Mutations at the interface of a minibinder and a bacterial target

The target was a bacterial polymerase nucleotidyl transferase domain-containing protein.

Target sequence: MSTPHAAAAPLPLPAEPEFNEAEVLRQMVDIIVREADPEAIILFGSRARGEAGVGSDVDLLIIEREPFGLGRSRIGEAARLYQALGDMPVSKDLLLYTRAEAERWRGSLNHVVARALREGRVLYGTD

Starting minibinder: QLTPKERKLSPAGQELLRLIRQYFRAPVKQFNEAMANPSKNTEEERKAQIEDMRDIRAELEREERKIL

Predicted starting complex, target first:
Amino acid sequence: MSTPHAAAAPLPLPAEPEFNEAEVLRQMVDIIVREADPEAIILFGSRARGEAGVGSDVDLLIIEREPFGLGRSRIGEAARLYQALGDMPVSKDLLLYTRAEAERWRGSLNHVVARALREGRVLYGTD
Amino acid sequence: QLTPKERKLSPAGQELLRLIRQYFRAPVKQFNEAMANPSKNTEEERKAQIEDMRDIRAELEREERKIL
């Protein structure tokens, strides 16, 4: 016998809850730290500049402790991180550099690492 | 668009290929933005950025070869 209160279709969702950037970023940091143990995570781009809307990318510079090489590929690690972050409700752009590479680029006028180090927001660790 | 060889990969292989290519889009975006800003592009900076991008592309190609 049908239930008179059975929802044959889902009730309309309430108005979409406000995007909680701080909580999303905290969750992303927790996942990245668990997966990669990086030296630092730096938010840059439009969200760091305060120019982002809800749909804007989360741009992260991830500074790794150890060199990439045999058995530890930059691209393979990035794929693992994208997979681990796959359920997060944002578009994500990850840039992976080692500490040595970050220091090489720090003085650059326009390389993205240099711009992120000057203009970004440190979410984890030491720039 | 997957090539015929790429379509023959297992679902896990196709997903891995998608993820490594997804990663590559961010460095390309940042490179293009840097090259589009002529007031901050000395000859030395331009060459250094091209070299960095070339190295990252070589890394992508090596990872693709492992999959394909």
């Amino acid at each position: 016998m049908s239930t008179p209160h059975a929802a044959a279709a889902p009730l309309p969702l309430p108005a979409e809850p406000e995007f909680n950037e701080a909580e999303v970023l905290r969750q992303m940091v927790d996942i990245i730290v668990r997966e990669a143990d990086p030296e630092a995570i730096i938010l840059f781009g439009s969200r760091a500049r305060g120019e982002a809307g809800v749909g804007s990318d989360v741009d992260l510079l991830i500074i790794e402790r150890e060199p990439f090489g045999l058995g530890r590929s930059r691209i393979g690690e990035a794929a693992r991180l994208y997979q681990a972050l796959g359920d997060m409700p944002v578009s994500k752009d990850l840039l992976l550099y080692t500490r040595a590479e970050a220091e090489r680029w720090r003085g650059s006028l326009n390389h993205v690492v240099a711009r992120a180090l000057r203009e970004g927001r440190v979410l984890y660790g030491t720039d | 668009q997957l090539t015929p060889k790429e379509r023959k990969l297992s679902p896990a292989g196709q997903e891995l290929l998608r993820l490594i290519r997804q990663y590559f889009r961010a460095p390309v975006k940042q490179f293009n933005e840097a090259m589009a800003n002529p007031s901050k592009n000395t000859e030395e900076e331009r060459k250094a950025q091209i070299e960095d991008m070339r190295d990252i592309r070589a890394e992508l190609e090596r990872e693709e070869r492992k999959i394909l």

All structures and outcomes below reflect computational predictions of the interface, not laboratory measurements.

The first candidate, A48->I + Q49->M, looked in prediction like a far worse binder than the starting design. Both new helix 3 side chains rested on target W105, but methionine gave up glutamine's hydrogen bond to the target N110 backbone. Binder Y23 also lost its bond to the target L96 backbone.

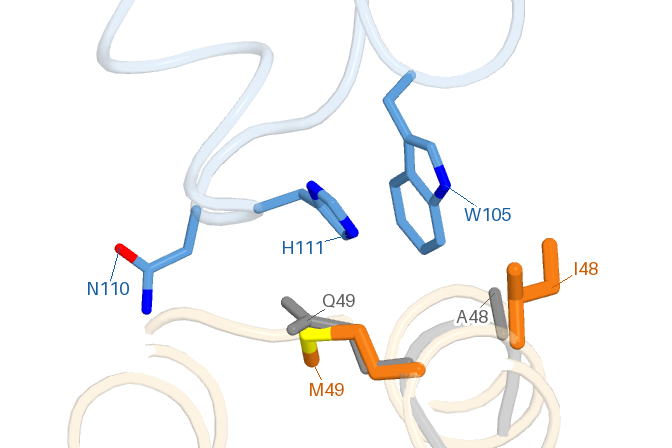
A48->I + Q49->M near target W105, N110 and H111, with old side chains gray, new ones orange and target residues blue. Dashes in these pictures mark polar contacts in a single prediction; some don't hold up in repeat predictions, and the text doesn't count them.

With Y23->V + A26->V + A48->F, predicted binding weakened sharply. Position 48 stayed against target W105 and position 26 gained target L95, but valine at 23, in helix 2, no longer reached target R74, L94 or the L96 backbone. Losing tyrosine's reach and hydroxyl probably outweighed the added packing.

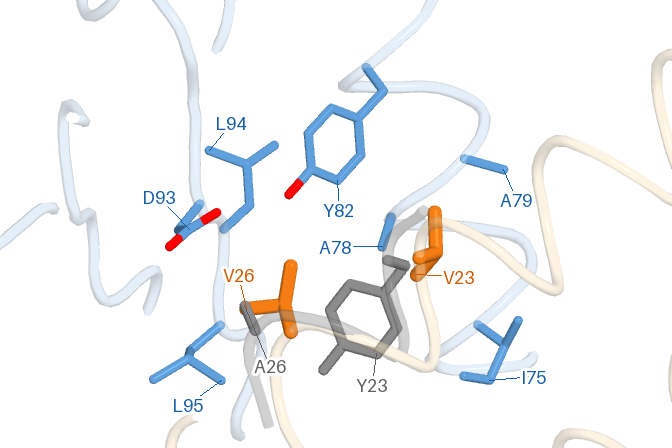
Y23->V + A26->V near target Y82, D93, L94 and L95.

For L19->F + E63->M, the prediction was much weaker binding. In helix 2, leucine had fitted against target A79, Y82 and Q83, whereas the bulkier phenylalanine met only A79. In helix 3, methionine kept target I75 but lost glutamate's hydrogen bond to target S73.

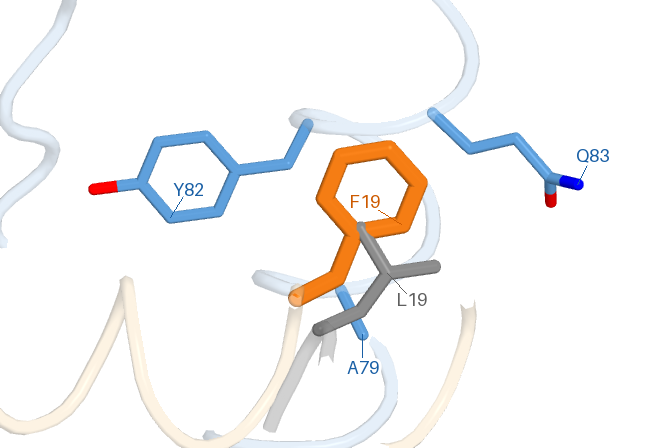
L19->F beside target A79, Y82 and Q83.

The L16->F + E45->D + E63->R candidate was expected to lose affinity. Phenylalanine settled against target A79, but the shorter aspartate kept only the hydrogen bond to target S108, without the packing. Arginine merely grazed target S73 and I75, both of which glutamate had engaged.

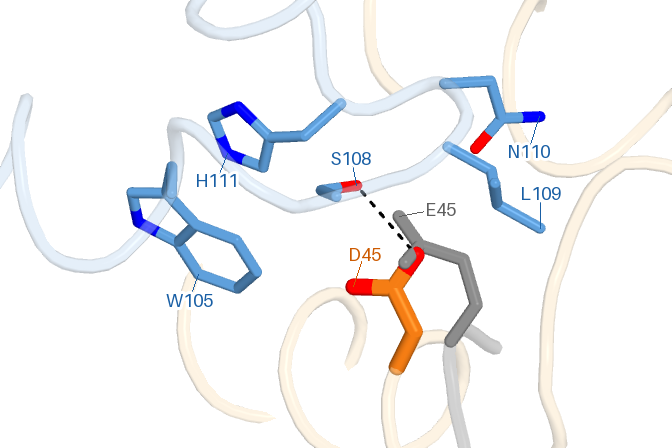
E45->D near target W105 and S108.

When A34->W + K40->T + Q49->N was introduced, modelled binding went down. At target N110, position 34 exchanged a backbone hydrogen bond for packing, while loop position 40 gained a hydrogen bond. Asparagine at 49, one carbon shorter than glutamine, seemed to fall short of target N110 and H111.

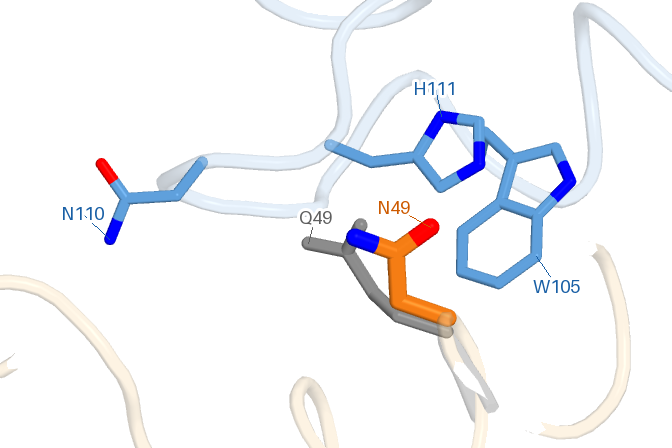
Q49->N near target W105, N110 and H111.

The I20->M + K29->R + E59->D candidate looked like a better binder in prediction and became the current lead. Methionine stayed on target I75, and arginine kept salt bridges to target D59 and D93, though not D57. The binder's new D59 traded a salt bridge with target R74 for hydrogen bonds to target S73 and the backbone of R74 and I75. A short carboxylate suits the exposed amides at the start of a helix, which may explain the gain, although this mutation was not isolated. Binder L60 also came against target I75.

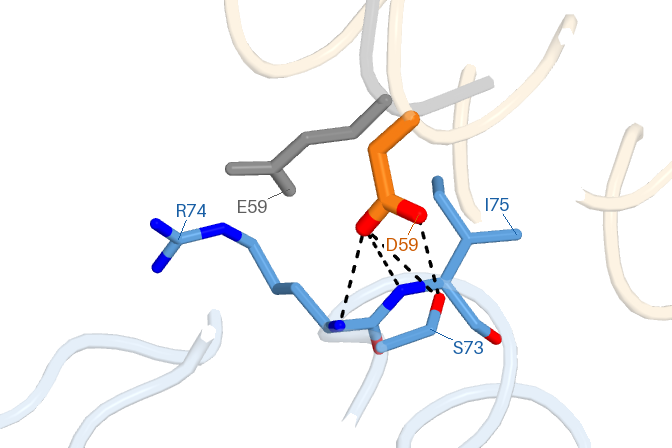
E59->D beside target S73, R74 and I75.

With A34->S + L60->V, computed binding fell far below that of the current lead. Serine added hydrogen bonds to target N110 and valine still touched target I75, so the local contacts explained little. The cost may have been indirect: binder Y23 lost target R74 and L94, and binder D59 lost its bond to target S73.

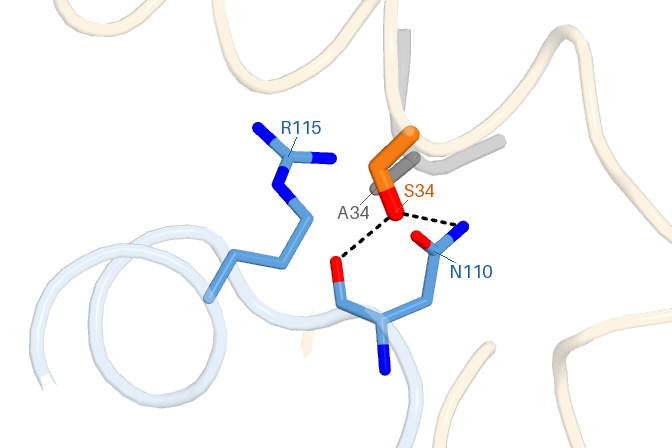
A34->S near target N110 and R115.

The prediction for M20->H + K40->I + Q49->W was weaker binding. Histidine added target A79, isoleucine lay against target N110, and tryptophan left target W105 to cover N110, H111 and V112. This broader contact did not explain the decline, although a polar ring may have suited target I75 less than methionine did.

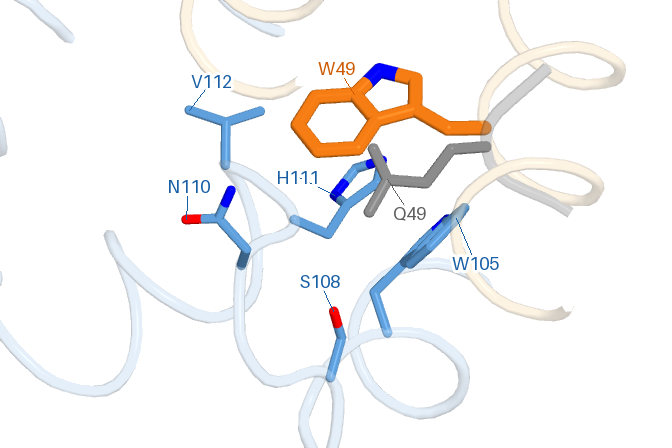
Q49->W among target W105, N110, H111 and V112.

The E15->I + L60->A + E63->V candidate was expected to lose much of the current lead's affinity. Position 15 remained peripheral, near target Q83. The smaller residues at 60 and 63 withdrew from target I75 and S73, probably leaving the hydrophobic isoleucine less covered.

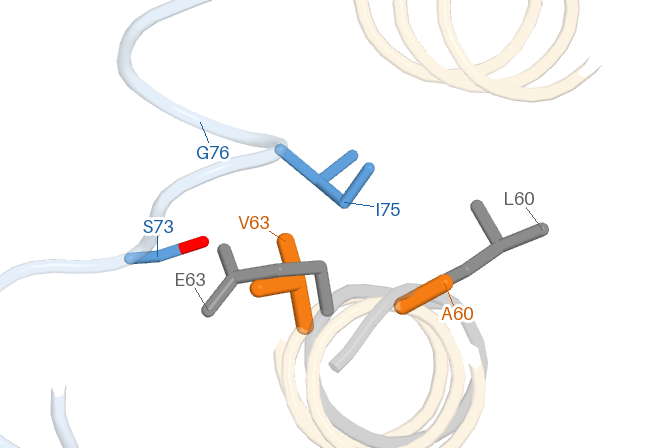
L60->A + E63->V near target S73, I75 and G76.

When L19->E + M20->D + R29->V was made, predicted binding dropped steeply, and the binder could not be placed reliably. Judging from the current lead, two acids replaced hydrophobic residues facing target A79 and I75, while valine could not sustain the salt bridges to target D59 and D93.

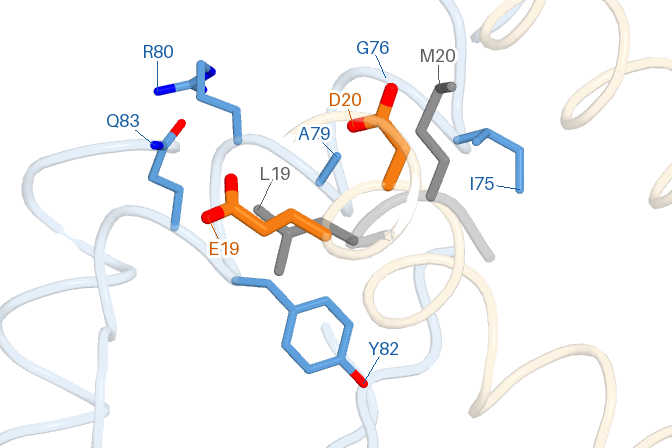
L19->E + M20->D, laid onto the current lead's pose, near target I75, A79 and Q83.

The A26->V + Q30->H candidate appeared to be a better binder in the model and became the current lead. Valine extended position 26 from target D93 onto L95, plausibly improving hydrophobic cover of that strand. Histidine kept target V112 but lost glutamine's hydrogen bond to target R115, and binder Q49 and E63 regained bonds to target N110 and S73, respectively. The same valine had appeared in an unfavorable combination earlier, so neither mutation could be credited alone.

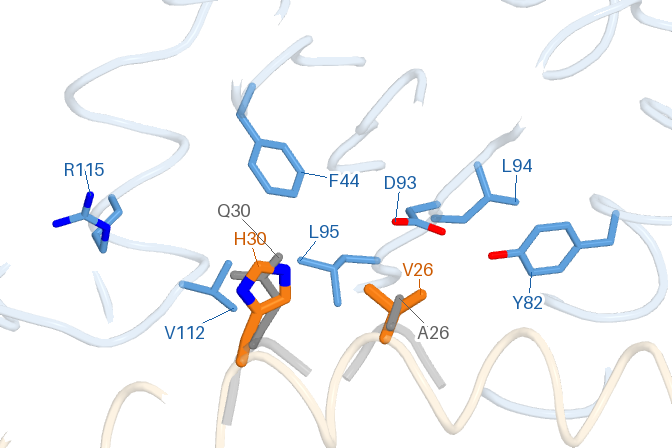
A26->V + Q30->H near target D93, L95, V112 and R115.

With Y23->W + D59->V, modelled binding weakened greatly. Despite its size, tryptophan lost target Y82, L94 and L95, along with the bond to the L96 backbone. Valine still met target I75 but had no polar side chain to maintain aspartate's hydrogen bonds.

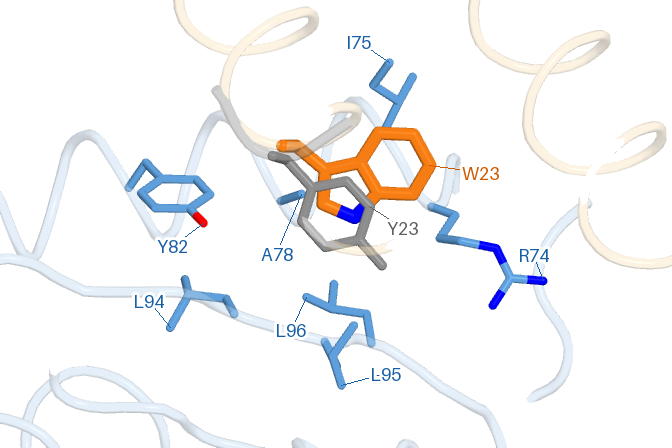
Y23->W near target R74, Y82, L94 and L96.

For Y23->E + V26->I + Q49->T, the computed result was far weaker binding. Glutamate put a charge against target I75, A78 and Y82 and did not reach the L94 to L96 strand. Isoleucine lost target L95, while threonine only brushed target W105 and H111 and made no bond to N110.

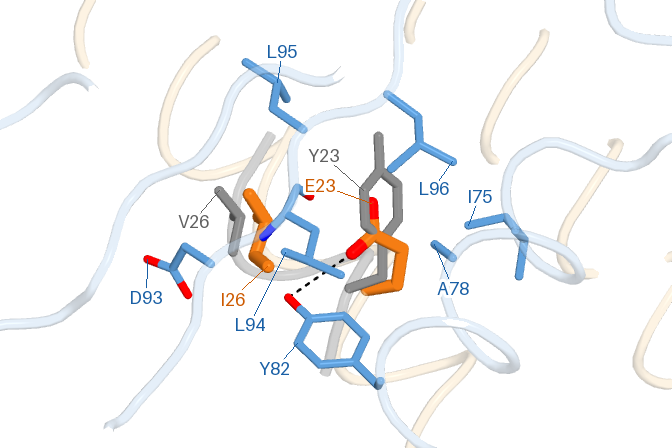
Y23->E + V26->I near target I75, Y82, D93 and L95.

The K40->E + N41->S + L60->G candidate was predicted to lose affinity. Glutamate gained a salt bridge to target R115, but serine dropped the loop's hydrogen bond from position 41 to target N110. Glycine nearly abandoned target I75 and may also have loosened helix 3.

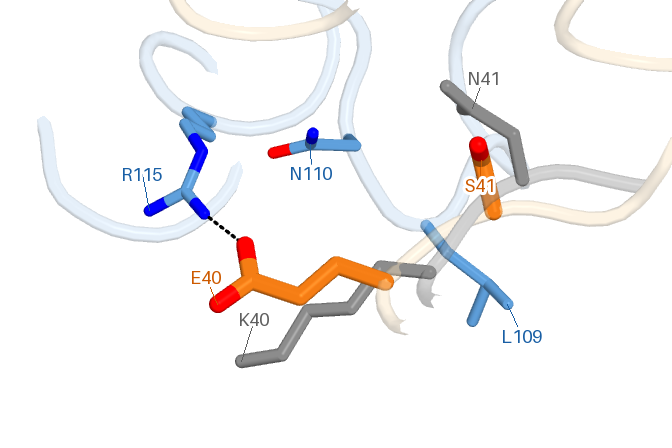
K40->E + N41->S near target L109, N110 and R115.

When P27->E + N37->H + K40->L was introduced, predicted binding went up, and the mutations were carried forward. Glutamate retained target L95 and added a hydrogen bond to target Y97, and removing proline may have steadied helix 2. Leucine spread from target N110 onto the hydrophobic L109, while position 37 remained marginal. Binder Q22 also gained a bond to the target K92 backbone. Any of these changes could have contributed.

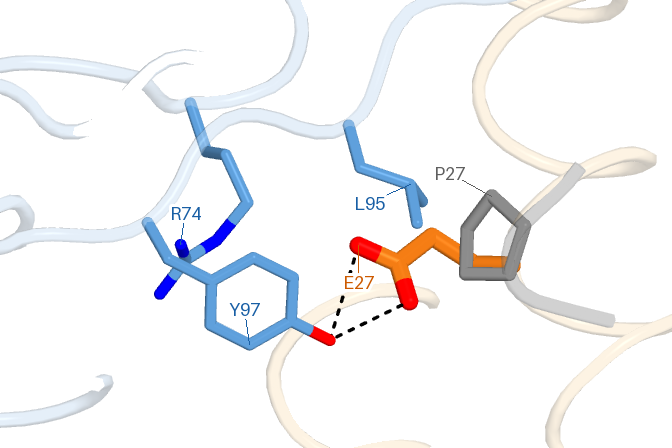
P27->E near target R74, L95 and Y97.

The Y23->W + H30->T + I56->L candidate looked in prediction like a far worse binder than the current lead. Tryptophan bonded to the backbone of target L94 instead of L96 and lost tyrosine's packing along that strand. Threonine also lost target L95, and leucine's added contact with target I75 apparently did not compensate.

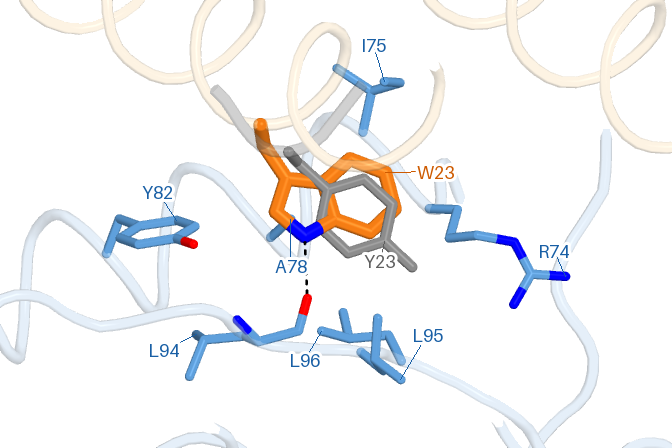
Y23->W beside target Y82, L94, L95 and L96.

The best design combined I20->M + A26->V + P27->E + K29->R + Q30->H + N37->H + K40->L + E59->D and was predicted to bind far better than the start, with a confidently modelled interface.

Final sequence: QLTPKERKLSPAGQELLRLMRQYFRVEVRHFNEAMAHPSLNTEEERKAQIEDMRDIRADLEREERKIL

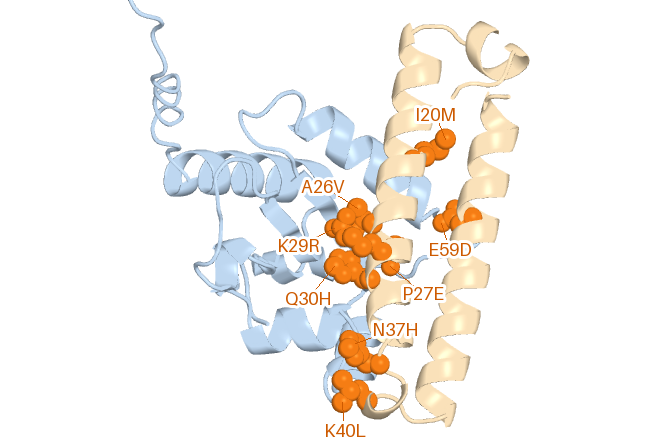
The final complex, with the target pale blue, the binder pale orange and side chains that differ from the start as orange spheres.

Because mutations always came in groups, the preferences of single positions remained inferences. In helix 2, the predictions favored tyrosine at 23, spanning the target's R74 to Y82 helical face and its L94 to L96 strand. Around it they favored nonaromatic hydrophobic residues at 19, 20 and 26, glutamate at 27 for target Y97, a positive charge at 29 for target D93, and histidine at 30 against target L95 and V112.

In the binder's loop and helix 3, they favored leucine at 40 and asparagine at 41 beside target N110, glutamine at 49 against target W105 and H111, and aspartate at 59, leucine at 60 and glutamate at 63 around target S73 to I75. They argued against replacing binder Y23, A34, Q49 or E63, enlarging binder A48, shrinking binder L60, or placing acids at 19 and 20.